Shaping a nanobody against a DUF2634 domain-containing protein

A lysine on a β-strand offers a binder two things, a positive charge at its tip and a hydrocarbon stem to lean on. One such lysine lies in the site considered here, on a DUF2634 domain-containing protein from Eubacteriales. None of the nanobodies below was made or assayed, so every structure and every effect on binding is a prediction.

The target sequence is MQDIKFDFNNSIIIKNNDVIKIEDNEQILQNIKIEMLTNEGDVFYDLEFGYSLYDFLHREINEMLIHEIRHRIITKLSRRPYVDSSSINIQSKQKTDKLIFNVRFYINEYFSEITLLLDRVKVEVI

The starting nanobody is QVQLVESGGGLVQAGDSLTLSCAASGRTISTYSMGWFRQHPGKEREFVASISSDGGRTYYADSVKGRFTISRDDVKNMVYLQMNSLKPEDTAVYYCAADDFQGAFRLAEVYDYWGQGTQVTVSS

This is the structural model for those sequences.
Amino acid sequence: MQDIKFDFNNSIIIKNNDVIKIEDNEQILQNIKIEMLTNEGDVFYDLEFGYSLYDFLHREINEMLIHEIRHRIITKLSRRPYVDSSSINIQSKQKTDKLIFNVRFYINEYFSEITLLLDRVKVEVI
Amino acid sequence: QVQLVESGGGLVQAGDSLTLSCAASGRTISTYSMGWFRQHPGKEREFVASISSDGGRTYYADSVKGRFTISRDDVKNMVYLQMNSLKPEDTAVYYCAADDFQGAFRLAEVYDYWGQGTQVTVSS
């Protein structure tokens, strides 16, 4: 791992005189997205990995379901030490047979935004 | 209910620039996320660019990064797509899309409101 130096200006990380790429942040974000698509118990070395969002696809869409999904997202995100749990903001929108969540949070000091779509047959994460 | 009308499409040469405009009416777009999508003949719509309601977040498809710029003017109720260094592969019908969600989105399914589209043709 290379030496890391914080620049006071705009939270830019300077590493060996380069502006830090957001590679570590992107890797963390990708891992979060993979977890959202994973059921608990499917990763045998980490049985708590996964959001088990597929459990929600057969449920009737109502306020209780939306609250349960929001709570699951907050709980799973908050377990990651580099996620600022106080920054987690989730908007939801119901369309016909679809739920859409926009999940906003900071990884360390970097803003992150994930769109989650659930319908009757799939979970989609971008 | 917001209504969207695209304009500025046309026939251009490869390497040219073009600015697409999206005029919104019915409601102000100040709380709306906005996006541009395009559709090549025989294909599904694909994401081009999006901008959040506050203008602070933008996303671009990899194929247009560095060449296209999305912007918004909430006073004029307009959204723009500046297209530079156009390629024949950019030939498509371009659609403006809107949604009252606060983020910036890359999924067409998020957007409730769509314009009629404007044709862009880039000849080599």

Residues are numbered sequentially along each chain, without an antibody numbering scheme. The lysine is the target's K93, and the binder's CDR3 loop meets it with D99, D100, F101 and D112. Other CDR3 residues reach the target's I100, T115, L117 and I126, while CDR2 lies beside its F111 and E113. Each mutant carries one or more swaps in the binder and is compared with the parent sequence, the best design up to that point.

R57W/F101Y is expected to be a much weaker binder. In the parent, R57 of CDR2 rests against the target's F111, and F101 of CDR3 lies over the target's Q91, S92, K93 and N102. The mutant has no reliable docked position. Either the bulky indole or the added hydroxyl could be responsible, and the pair cannot tell us which.

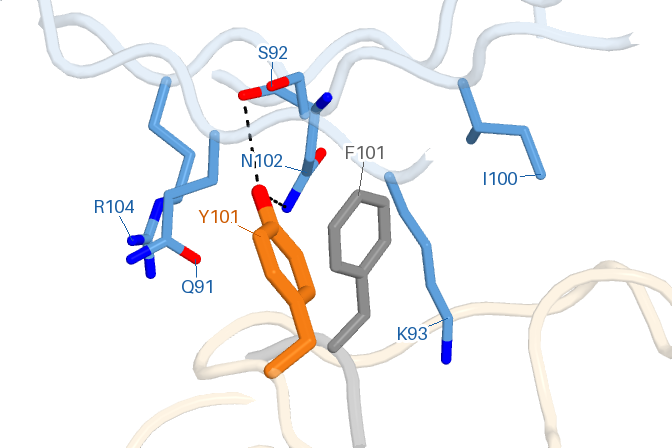
The F101Y swap near target Q91, K93 and N102, with the old side chain in gray, the new one in orange and target residues in blue. These views use one predicted model apiece and draw its polar contacts as dashes; the text follows the consensus of the predictions, so the two can differ.

With A104I in CDR3, the modelled interface deteriorates. The alanine only grazes the target's E113. Isoleucine brushes N102 and T115 as well but settles against none of them, and the binder's R106 loses its contact with target I126. The branched side chain may nudge the loop without gaining useful packing.

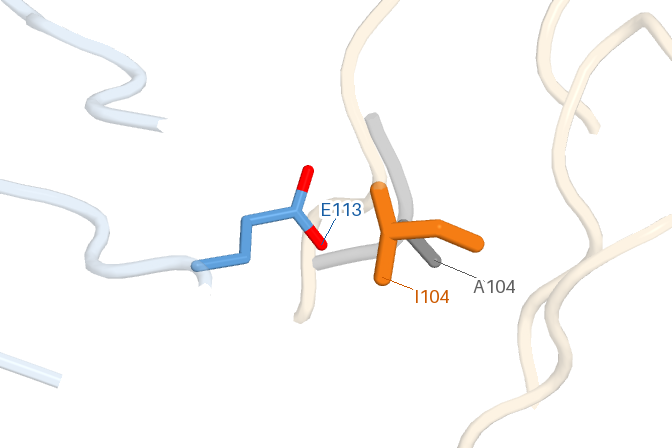
The A104I swap beside target E113.

L107Q makes the modelled interface deteriorate sharply. This CDR3 leucine sits against the target's I126, and with glutamine in its place the nanobody cannot be placed with confidence. A polar amide is probably a poor substitute for hydrocarbon next to an isoleucine.

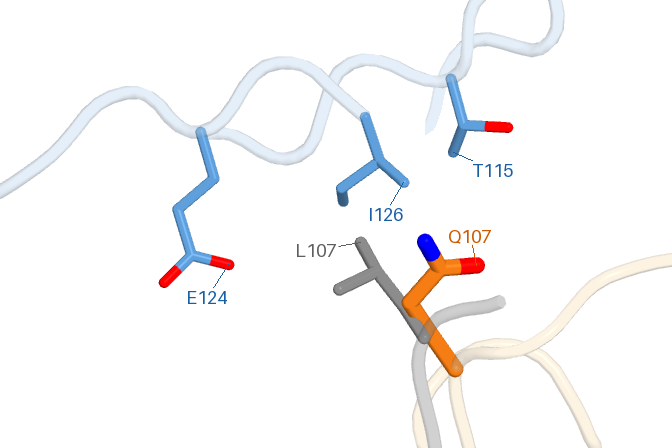
The L107Q swap near target T115, E124 and I126.

L107I/E109Y leaves the modelled interface about as good as before. Isoleucine keeps the contact with target I126 and adds T115 and L117. Further along CDR3, tyrosine preserves the backbone hydrogen bond to target K95 and trades the glutamate's position near L117 and the like-charged E124 for packing on K95, K98 and I100. The binder gains hydrogen bonds elsewhere, but loses the D100 salt bridge to target K93 and the V110 contact with target I100. Gains and losses appear to cancel, and the parent sequence is kept.

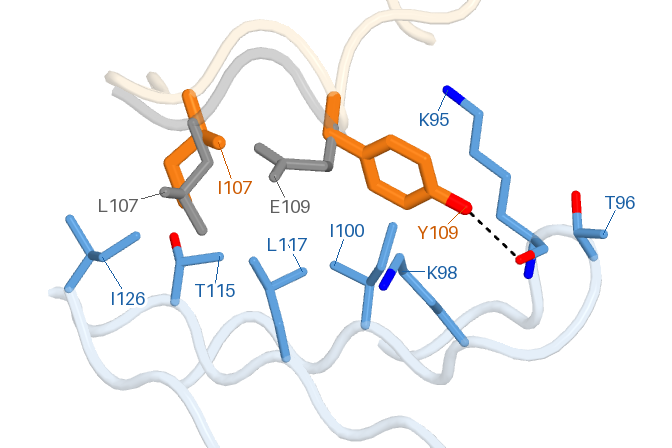
The L107I/E109Y swaps among target K95, K98, I100, T115, L117 and I126.

For D99R, the expectation is a far weaker binder. The aspartate forms a salt bridge with the target's K93, whereas the arginine mutant finds no dependable binding arrangement. Reversing the charge presumably turns attraction into repulsion.

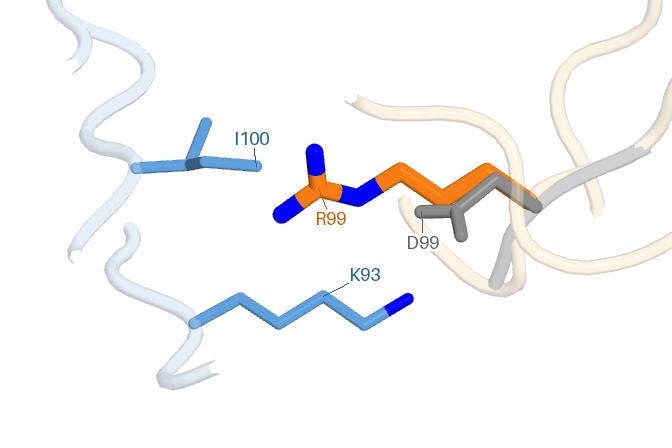
The D99R swap near target K93 and I100, with the mutant laid onto the earlier design's pose.

The L107N mutant is expected to be a weaker binder. Asparagine still touches the target's I126, and the binder's E109 is no longer close to the like-charged E124, so the contacts alone do not explain the decline. As with glutamine, a polar side chain seems ill suited to this spot.

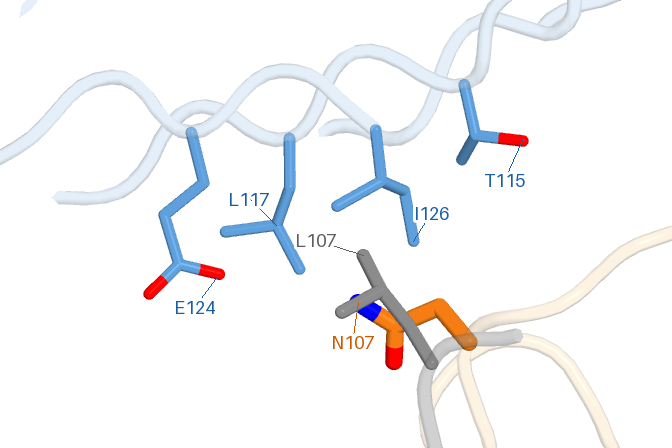
The L107N swap near target T115, L117, E124 and I126.

When D100Y is introduced, the modelled interface deteriorates. The aspartate's salt bridge to target K93 disappears, and the tyrosine finds no lasting partner. A new backbone hydrogen bond from the binder's V110 to K93 apparently fails to compensate.

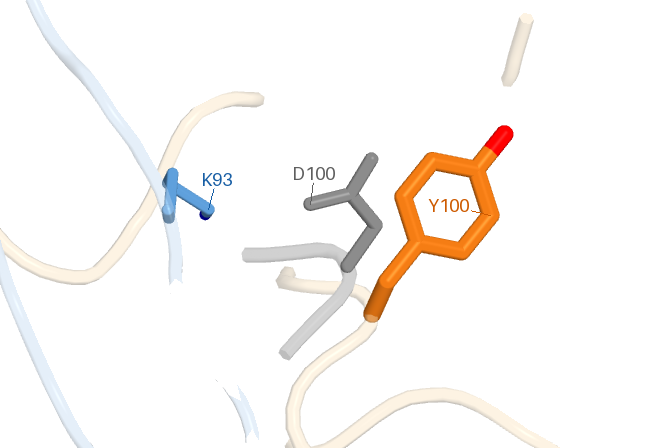
The D100Y swap beside target K93.

L107W is expected to be a stronger binder, and it becomes the parent sequence. Where leucine met only the target's I126, tryptophan spreads across T115, L116, L117, E124 and I126 and hydrogen-bonds to E124. Its broad nonpolar face and ring NH plausibly suit a hydrophobic patch with an acidic rim, supplying an area of cover that the amides lacked.

The rest of the binder adjusts too. D54 gains a salt bridge to target R104, Y59 moves from target E113 to I126, and R57 leaves target F111 and comes near the like-charged K33. D100 loses its bridge to K93, so that pairing is evidently dispensable in this arrangement.

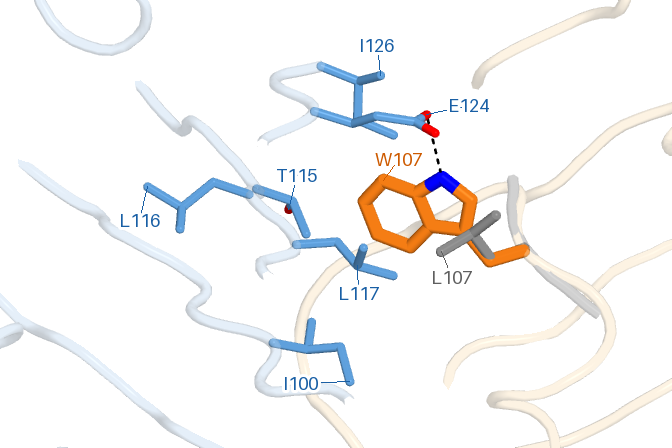
The L107W swap among target T115, L116, L117, E124 and I126, with the old binder laid onto the new pose.

V110E is expected to be a weaker binder than this new parent. The CDR3 valine lies against the target's I100. Glutamate retains that contact, reaches K95 and forms a salt bridge with K98, but the binder's W107 comes away from target L116 and I126, and its E109 stops packing on K98. The extra charge pair seems to cost more in neighbouring packing than it returns.

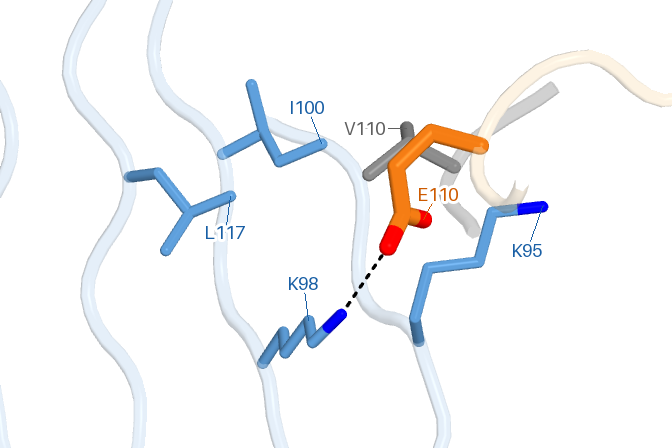
The V110E swap near target K95, K98, I100 and L117.

With Y59F/E109D the modelled interface improves, and both swaps pass into the parent sequence. In CDR2, phenylalanine rests on the target's I126 as tyrosine did. In CDR3, the shorter aspartate keeps the packing and salt bridge that glutamate had by now formed with target K98. The binder's R57 gains hydrogen bonds to target T115 and the backbone of I126, while its Q102 loses those to N89 and R104, and its R106 slips off I126. The benefit may lie in these small rearrangements, and neither swap can be credited alone.

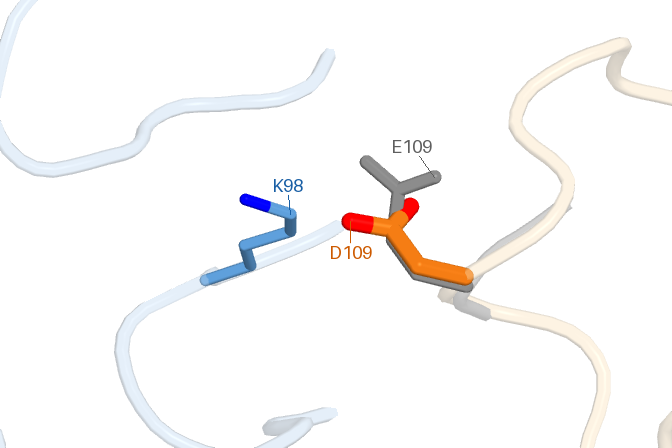
The E109D swap beside target K98.

Q102E causes the modelled interface to deteriorate. This CDR3 glutamine packs against the target's Q91, N102 and R104, with a backbone hydrogen bond to Q91 and a further hydrogen bond to N102. Glutamate gains a salt bridge to R104 but gives up N102, and the binder's V110 loses its backbone bond to target K93. An amide can both donate and accept hydrogen bonds, which may matter more here than charge.

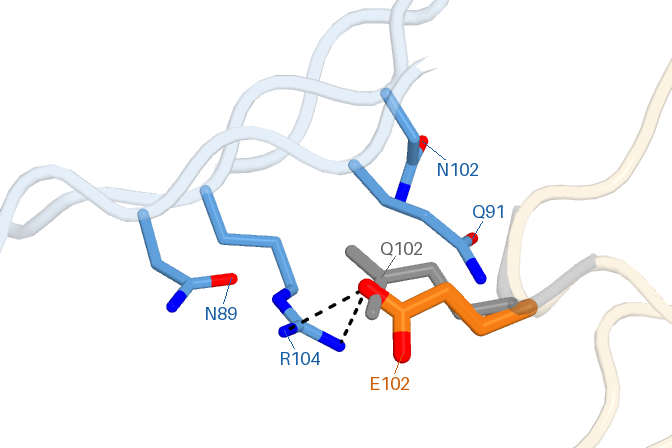
The Q102E swap among target N89, Q91, N102 and R104.

The R106H mutant is expected to be a stronger binder and takes over as the parent sequence. The CDR3 arginine only skims the target's E124 and I126, whereas histidine settles against I126. A compact ring probably fits there better than a long, flexible, charged chain. The binder's Q102 also regains its hydrogen bond to target N89, although R57 loses the one to T115.

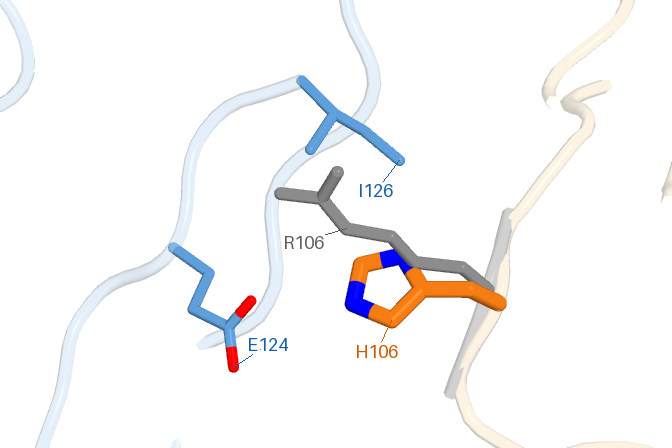
The R106H swap near target E124 and I126.

On making G103L, the modelled interface deteriorates severely. The CDR3 glycine passes lightly over the target's N102, E113 and T115, and the leucine mutant yields no trustworthy complex. There may be no room for a side chain, or the loop may need a backbone shape that glycine adopts more easily.

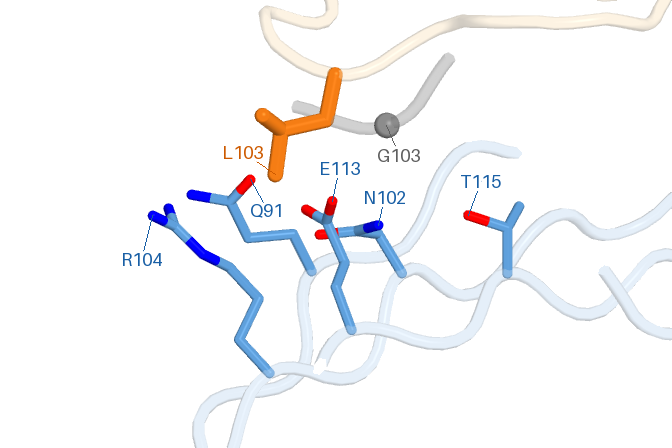
The G103L swap near target N102, R104, E113 and T115.

S52L, in CDR2, is expected to be a much weaker binder. Serine makes only glancing contact with the target's E113, and leucine holds on to nothing. The binder's R57 exchanges its hydrogen bond to the E113 backbone for a salt bridge, D100 pairs with target K93 again, and some like-charge approaches vanish. These mostly favourable-looking changes leave the result unexplained, though the larger side chain may disturb the loop.

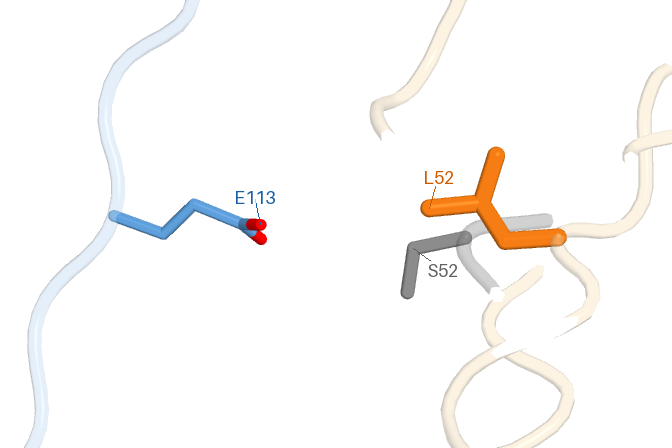
The S52L swap beside target E113.

The modelled interface deteriorates steeply with S53L. This CDR2 serine lies just within reach of the target's R104, while leucine makes no persistent contact. The neighbouring D54 loses its salt bridge to R104, and new contacts from the binder's R57, Q102 and F105 to target E113 and T115 do not make up for the change. Leucine may displace the loop from the arginine.

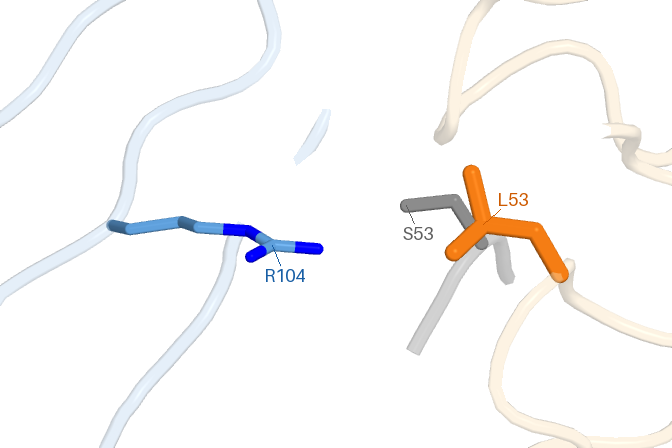
The S53L swap beside target R104.

The best design overall is therefore Y59F/R106H/L107W/E109D. It has a confidently modelled interface and is expected to be a far stronger binder than the starting nanobody.

Its sequence is QVQLVESGGGLVQAGDSLTLSCAASGRTISTYSMGWFRQHPGKEREFVASISSDGGRTFYADSVKGRFTISRDDVKNMVYLQMNSLKPEDTAVYYCAADDFQGAFHWADVYDYWGQGTQVTVSS

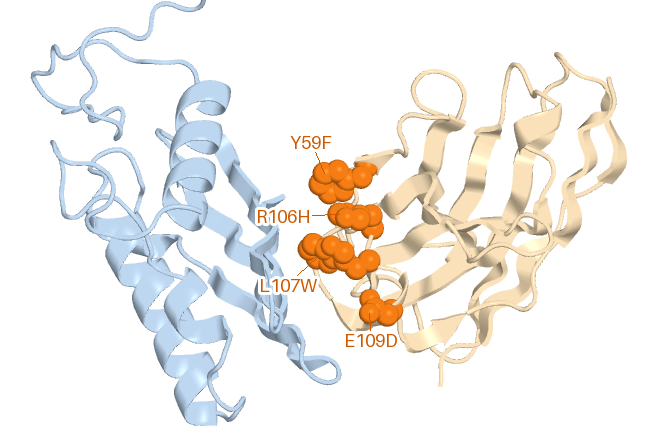
The final complex, with the target in pale blue, the binder in pale orange and side chains that differ from the start as orange spheres.

For this target, the predictions favor rings around its hydrophobic patch. The binder's W107 covers target T115, L117 and I126 and bonds to E124, with F59 and H106 also resting on I126. They favor acidic side chains facing the basic residues: binder D99 and D112 at target K93, D112 also at K95, D109 at K98 and D54 at R104. The binder's F101 and neutral Q102 cover the area around target Q91 and N102, and its nonpolar V110 meets target I100.

The predictions argue against an amide at binder position 107, a positive charge at 99 and bulkier hydrophobic residues at 52, 53, 103 or 104, where small side chains fare better despite making little contact. They also argue against glutamate at 102 or 110, where a new salt bridge comes at the expense of existing packing and hydrogen bonds.